A methionine sits among a leucine-rich cluster of nonpolar side chains on the target, a helix-turn-helix domain protein from Pseudodesulfovibrio, and offers a binder a flexible, oily surface to settle against. Nothing here was measured in an experiment: structures and binding effects alike are computational predictions.

Target sequence: MTEIKPLSIIGEENVSKLFGDYIRSKREALRENDPEYSIRKVAQRIGIHHSYLSKIERGEPASLSEKKMVALAEELGDNPELLMAMCGKVSESVRRAVFQDPEWVIEMLNQIKNGREVAED

Starting binder sequence: GPKKTKAELLKELMEKLSALFDKYGKDHIIELSKYMIKKTKAEKKGKSEEKLKKIKADYKRKAAKVLNKFLNKAIAEVDKFEEKVANL

Computed backbone of the complex, before any changes:
């Protein structure tokens, strides 16, 4: 896993924008107490061009390798797994693992249904 | 025309469930992202712990709604599949 997939979805036009807004919000909060958190300096420290970080913060679709995503999370004081989840990487991995066993998926959904029916009685 | 086999019905079910799960994941990411932005801004402004707890509670409620919408639709698709299999 080396890239962030685009977050744009038909009817979900703001997914990439929300990620960018979050990154910008965290970086700007840090910048208020430390001028080393300008876009240029953060981009330099994580090894990308500052225009690419600006593109991400504007919400344009973009890709970062896992290594650079971890570096960005560490710069912002975030958990790298949280940042990767916000880009959908964790959800995709969970989907693949769960949907390898169709009979297990069906049984699990039936158990949830049956639990709901008992609770409603 | 020839009727679908159980294997074909299962494949169709799994495709539908996978698509529903993808939509759930994306809908949840939207709510998580909105929450993280609100939390970050509130912390920067020095808002009270009561305000931060309210922001988190609002997210939890919205995340639960997204999950329940997915589960309702997924269970309905399994019910349809089982009915089709019973009528083979």
């Amino acid at each position: 896993m080396t890239e962030i997939k685009p977050l744009s979805i038909i009817g979900e036009e703001n997914v990439s924008k929300l990620f960018g807004d979050y990154i910008r919000s965290k970086r700007e909060a840090l910048r208020e107490n430390d001028p080393e958190y300008s876009i240029r300096k953060v981009a330099q420290r994580i090894g990308i061009h500052h225009s690419y970080l600006s593109k991400i913060e504007r919400g344009e679709p973009a890709s970062l390798s896992e290594k650079k995503m971890v570096a960005l999370a560490e710069e912002l004081g975030d958990n790298p797994e949280l940042l990767m989840a916000m880009c959908g990487k964790v959800s995709e991995s969970v989907r693949r693992a769960v949907f390898q066993d169709p009979e297990w998926v069906i049984e699990m959904l039936n158990q949830i249904k049956n639990g709901r029916e008992v609770a409603e009685d | 025309g020839p009727k679908k086999t159980k294997a074909e019905l299962l494949k169709e079910l799994m495709e539908k469930l996978s698509a529903l799960f993808d939509k759930y994941g994306k809908d949840h990411i939207i709510e998580l992202s909105k929450y993280m932005i609100k939390k970050t801004k509130a912390e920067k402004k020095g808002k009270s712990e009561e305000k931060l707890k309210k922001i988190k509670a609002d997210y939890k409620r919205k995340a639960a709604k997204v999950l329940n919408k997915f589960l309702n639709k997924a269970i309905a698709e399994v019910d349809k599949f089982e009915e089709k299999v019973a009528n083979l």

That methionine is the target's Met86, and its neighbours include Val15, Leu18, Tyr22 and Leu82. A second nonpolar patch on the target runs from Phe99 to Leu109, bordered by Arg95, Lys113 and Arg116. The 88-residue minibinder lays helix 1 across both patches, while helix 2 follows the target from Ile106 to Arg116. Each variant adds mutations to the incumbent, the best binder so far, and is compared with it.

M36F/K44R scores far below the starting design. In helix 1, Met36 nestles among the target's Tyr22, Leu82 and Met86, and binder Lys44 forms a salt bridge with target Glu32. The variant cannot be placed reliably. A rigid ring may fit poorly where methionine can bend, though either mutation could be responsible.

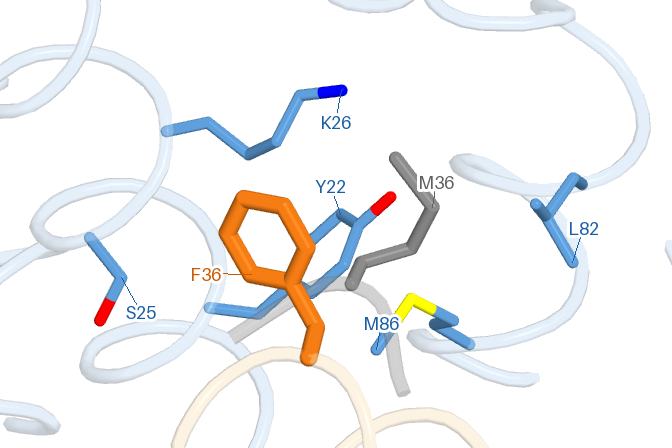
M36F near target Tyr22, Leu82 and Met86, with the old side chain gray, the new one orange and target residues blue. Throughout, dashed lines are the polar contacts of just the one model drawn; the discussion ignores those that don't recur across predictions.

S18M/S33N/F81Y is expected to enhance affinity and becomes the incumbent. In helix 1, position 18 trades a hydrogen bond to target Arg95 for packing against Arg95 and Phe99. Binder Asn33 keeps serine's contact with target Leu18 and also reaches Met86, hydrogen bonding to its backbone. In helix 2, Tyr81 rests on target Ile106 as phenylalanine did. The longer side chains at 18 and 33 plausibly fill spare room, but neither is tested alone.

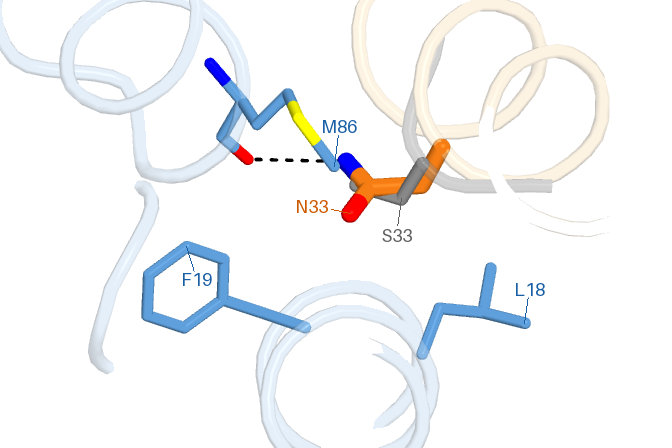
S33N beside target Leu18, Phe19 and Met86.

L17K/D22A/N72S is expected to be a much weaker binder, with no dependable modelled position. It puts a charge where binder Leu17 meets the target's oily Phe99 and Leu109, removes the salt bridge to target Arg95, and shortens a hydrogen-bonding partner of target Arg116. Any of these could be costly.

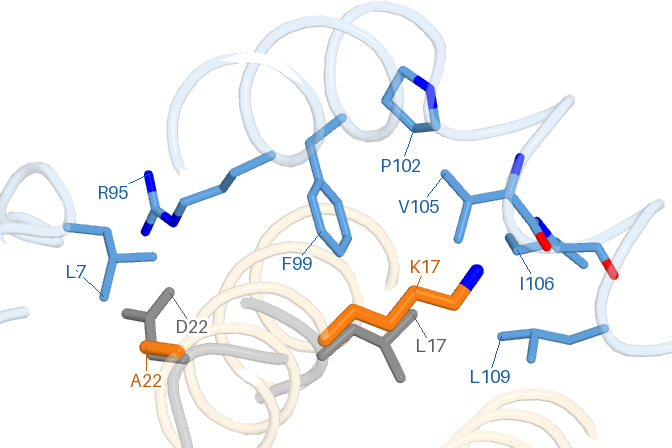
L17K/D22A overlaid on the earlier pose, with target Arg95, Phe99 and Leu109.

E15W/M36F scores far below the incumbent and finds no convincing fit. Binder Glu15 has no steady target contact, whereas Met36 lies against the target's Tyr22, Leu82 and Met86. Suspicion therefore falls again on phenylalanine at 36, although the tryptophan is not cleared.

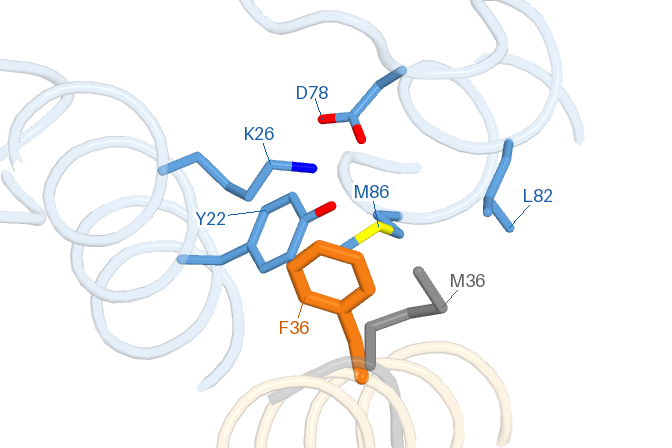
M36F overlaid on the earlier pose, with target Tyr22, Leu82 and Met86.

F21V/L71F/I75Y is expected to reduce affinity sharply. Valine shrinks the side chain that covers target Arg95 and Phe99. In helix 2, rings replace the leucine against target Ile112 and Arg116 and the isoleucine against Leu109 and Lys113. A gap at one site and crowding at the other are possible, but the modelled complex is too uncertain to tell.

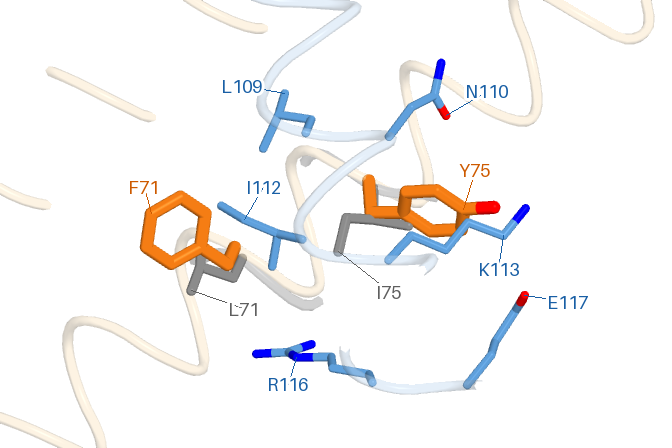
L71F/I75Y overlaid on the earlier pose, with target Leu109, Ile112, Lys113 and Arg116.

With D79W/E82H, the design scores far below the incumbent and its placement is unresolved. On helix 2, Asp79 pairs with target Lys113, and binder Glu82 hydrogen bonds to target Asn110. Carboxylates suit this polar, positively charged edge, and aromatic rings probably make poor substitutes.

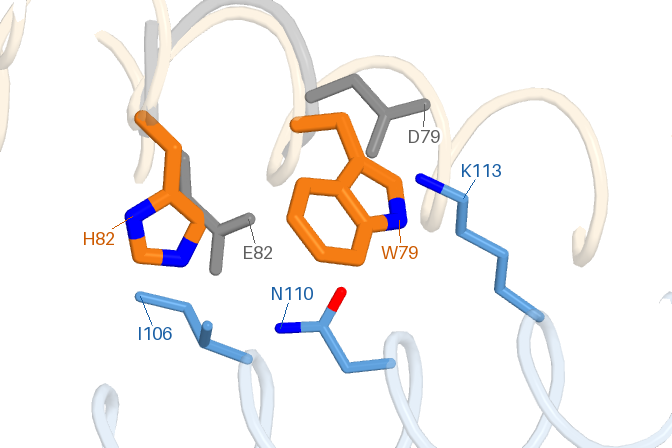
D79W/E82H overlaid on the earlier pose, with target Ile106, Asn110 and Lys113.

I30S/M36T is expected to give a far weaker binder. Binder Ile30 covers target Asn14 and Leu18, while binder Met36 serves the Met86 patch. No trustworthy complex emerges, perhaps because short hydroxyl-bearing side chains bury too little nonpolar surface. Neither a larger nor a smaller residue at 36 has fared well, though always alongside other mutations.

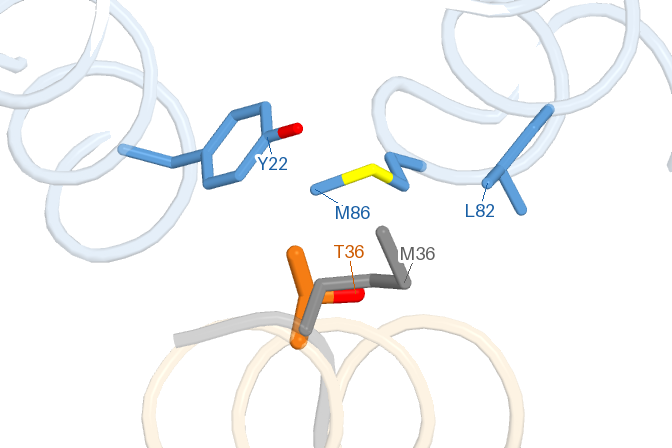
M36T overlaid on the earlier pose, with target Tyr22, Leu82 and Met86.

For I29K/I30K, the expectation is greatly reduced affinity. These adjacent helix 1 isoleucines lie against the target's Val15 and Met86, and its Asn14 and Leu18, respectively. The lysine variant has no settled position, consistent with the cost of stripping water from charges to press them onto a mostly oily surface.

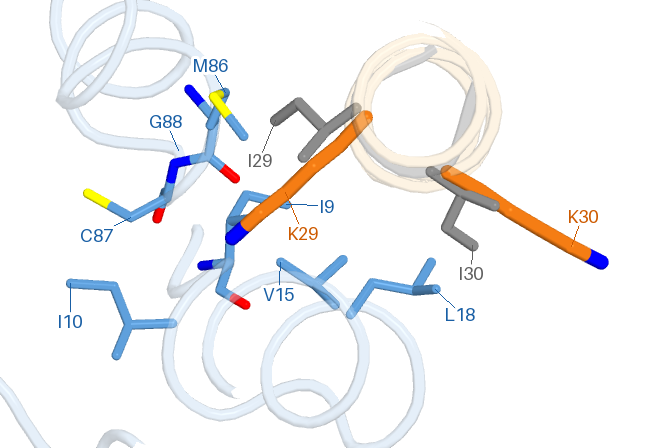
I29K/I30K overlaid on the earlier pose, with target Val15, Leu18 and Met86.

M18K/F21E/K44R scores far below the incumbent and cannot be positioned with confidence. Binder Met18 and Phe21 both lean on target Arg95 and Phe99. Glutamate might seem a natural partner for that arginine, but two new charges likely spoil the cover over the phenylalanine. K44R preserves the charge facing target Glu32, and its own effect is unknown.

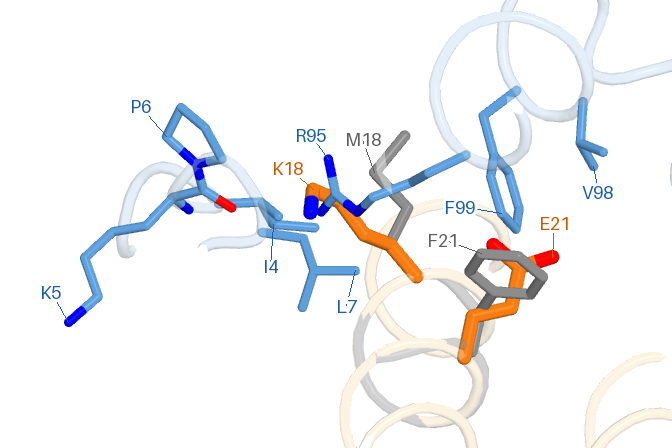
M18K/F21E overlaid on the earlier pose, with target Arg95, Val98 and Phe99.

L10V/N68D is expected to reduce affinity greatly. Binder Val10 still meets target Pro102, and position 68 turns its hydrogen bond with target Arg116 into a salt bridge, so the local contacts do not explain the result. Elsewhere, binder Met18, Lys26 and Ile29 lose packing against target Arg95, Glu12 and Met86, respectively, which suggests that helix 1 shifts.

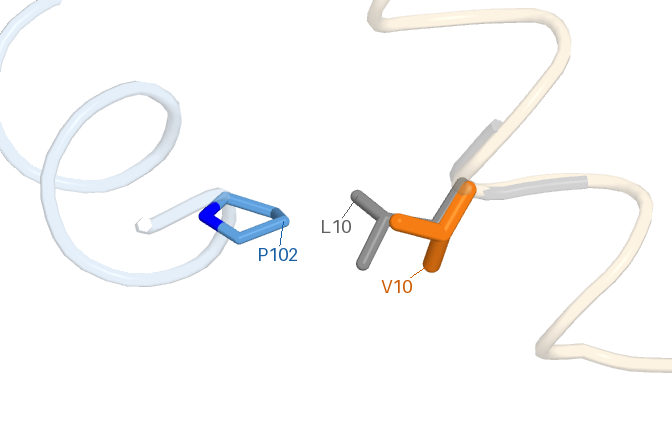
L10V beside target Pro102, with the old binder overlaid on the new pose.

A much weaker binder is expected from L71I/I75M. In the incumbent, these helix 2 positions meet the target's Leu109, Ile112, Lys113 and Arg116. Both replacements stay nonpolar and similar in size, yet no reliable arrangement is predicted, so shape and branching may matter here as well as oiliness.

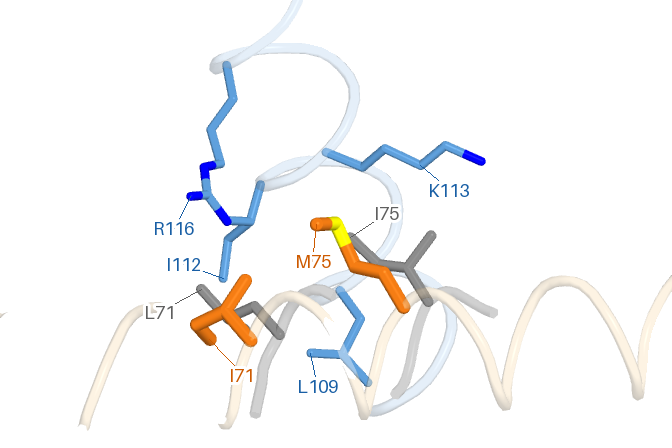
L71I/I75M beside target Leu109, Ile112, Lys113 and Arg116.

L13W/K26Q scores far below the incumbent. Tryptophan keeps leucine's contact with target Ile106 and adds Pro102 and Val105, but binder Met14 and Leu17 lose their hold on target Ile106 and Leu109, respectively. Glutamine gives up the salt bridge to target Glu12 and only grazes that region. A large side chain may thus gain contacts at its neighbours' expense, though the lost charge could matter too.

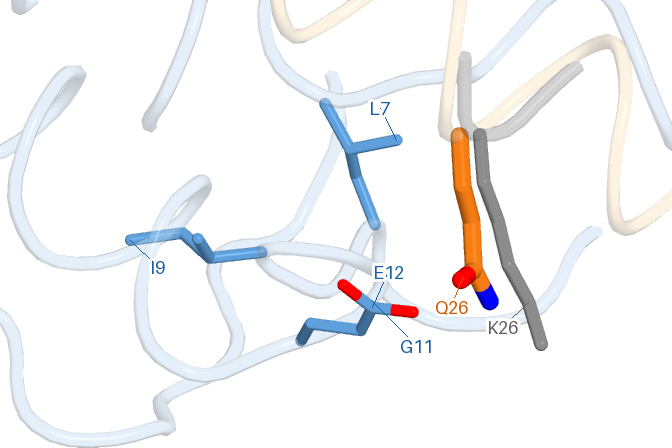
K26Q near target Ile9, Gly11 and Glu12.

M18D/I29M/I30K is expected to reduce affinity steeply, and its binding geometry is uncertain. Aspartate replaces the methionine against target Arg95 and Phe99, and lysine again replaces the isoleucine against target Leu18. Charge on both nonpolar patches is a likely cause, which leaves the milder I29M, facing target Val15 and Met86, hard to judge.

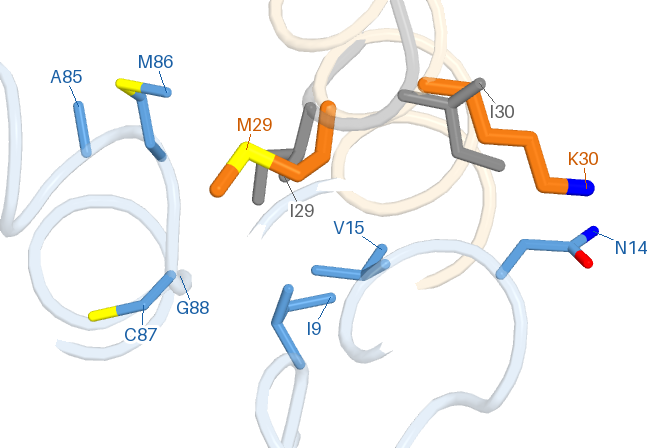
I29M/I30K overlaid on the earlier pose, with target Asn14, Val15 and Met86.

The variant I30T/A74G scores far below the incumbent, with no clear seat on the target. Threonine offers target Leu18 less nonpolar surface, while glycine removes the methyl group touching target Leu109 and may loosen helix 2. Every polar or charged replacement of binder Ile30 has accompanied a large drop, though none is isolated.

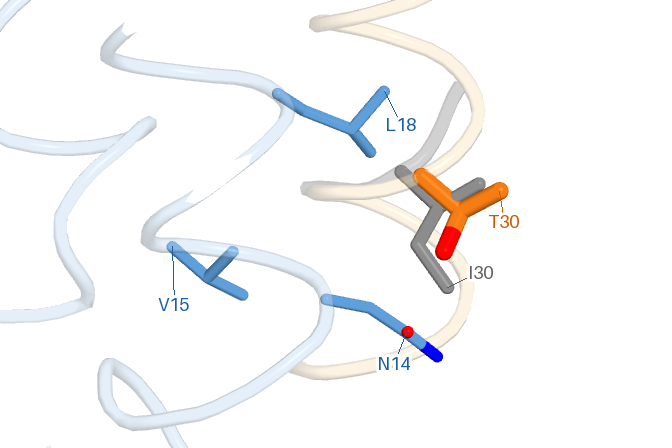
I30T beside target Asn14, Val15 and Leu18.

G25L/K44A is expected to be a much stronger binder and takes over as the incumbent. Binder Gly25 has no steady target contact, whereas leucine reaches target Ser91 and may also stabilize helix 1. Binder Ala44 gives up the salt bridge to target Glu32 and merely brushes Ala29. Elsewhere, binder Ile37 gains contact with target Asp21, and binder Leu32 loses target Ala85. Leucine is the more plausible source of the gain, but the pair shows only that the salt bridge is dispensable in this combination.

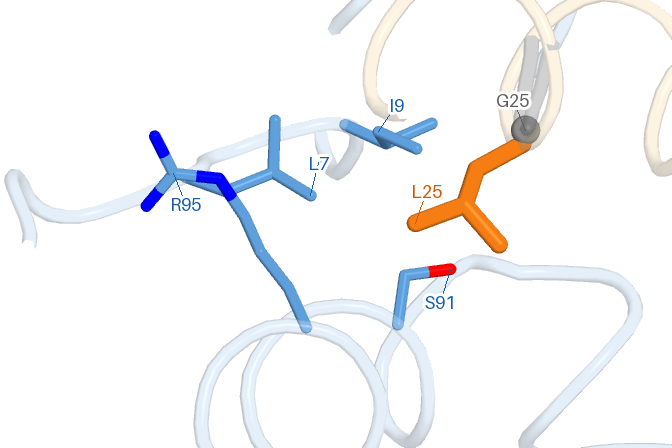
G25L among target Leu7, Ile9, Ser91 and Arg95.

L25V/Y81M scores below the new incumbent. Valine loses the contact with target Ser91 and only skims Val90, while methionine hardly reaches target Ile106, where tyrosine rested. Binder Leu71 picks up contact with target Arg116, apparently too little to offset the looser packing at both sites.

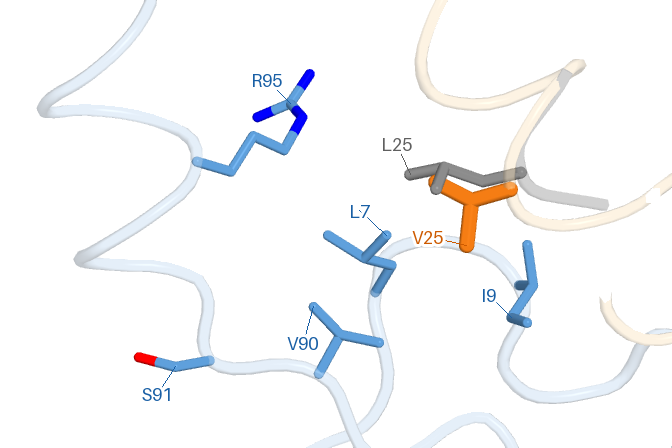
L25V near target Val90, Ser91 and Arg95.

L25T/N68Y/L71F is expected to reduce affinity by a wide margin. Threonine touches target Ile9 instead of Ser91, and tyrosine forfeits the hydrogen bond to target Arg116 without finding a steady partner. Phenylalanine meets target Ile112 more fully than leucine did, but that seemingly cannot make up for the other changes.

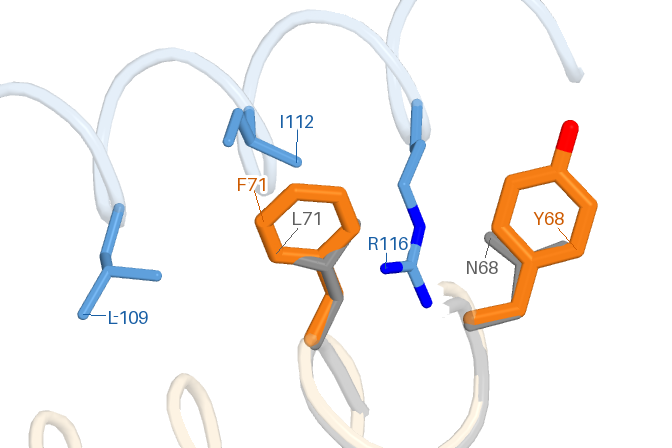
N68Y/L71F near target Leu109, Ile112 and Arg116.

The best design overall carries S18M/G25L/S33N/K44A/F81Y. It scores far above the start, and its interface is predicted with confidence.

Final binder sequence: GPKKTKAELLKELMEKLMALFDKYLKDHIIELNKYMIKKTKAEAKGKSEEKLKKIKADYKRKAAKVLNKFLNKAIAEVDKYEEKVANL

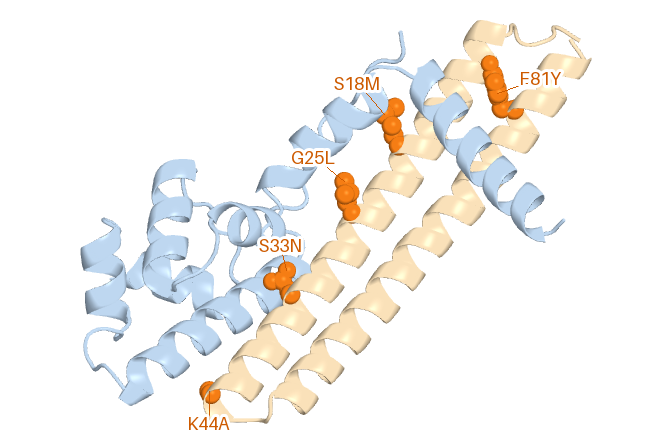
The whole final complex, with the target pale blue, the binder pale orange and side chains that differ from the start as orange spheres.

The predictions favor a binder that covers both nonpolar patches with closely fitting side chains. Around the target's Met86 and Leu18, that means binder Ile29, Ile30, Leu32, Ile37 and a flexible Met36, with Asn33 hydrogen bonding to the target backbone at Phe19 and Met86. From the target's Phe99 to Leu109, it means binder Leu10, Leu13, Met14, Leu17, Met18 and Phe21 on helix 1, and Ala74, Ile75, Val78 and an aromatic residue at 81 on helix 2. At binder position 25, leucine appears the best of the residues tried for reaching target Ser91.

Around the edges, the favored design pairs binder Asp22, Lys26 and Asp79 with target Arg95, Glu12 and Lys113, respectively. It also hydrogen bonds through Asn68 and Asn72 to target Arg116 and through Glu82 to target Asn110, while position 44 can do without a charge. Because the mutations come in groups, these single-position preferences remain inferences. Taken together, the predictions argue against charged or small polar residues over the oily patches, bulky rings at binder positions 13, 36 and 75, and any assumption that nonpolar side chains of similar size are interchangeable.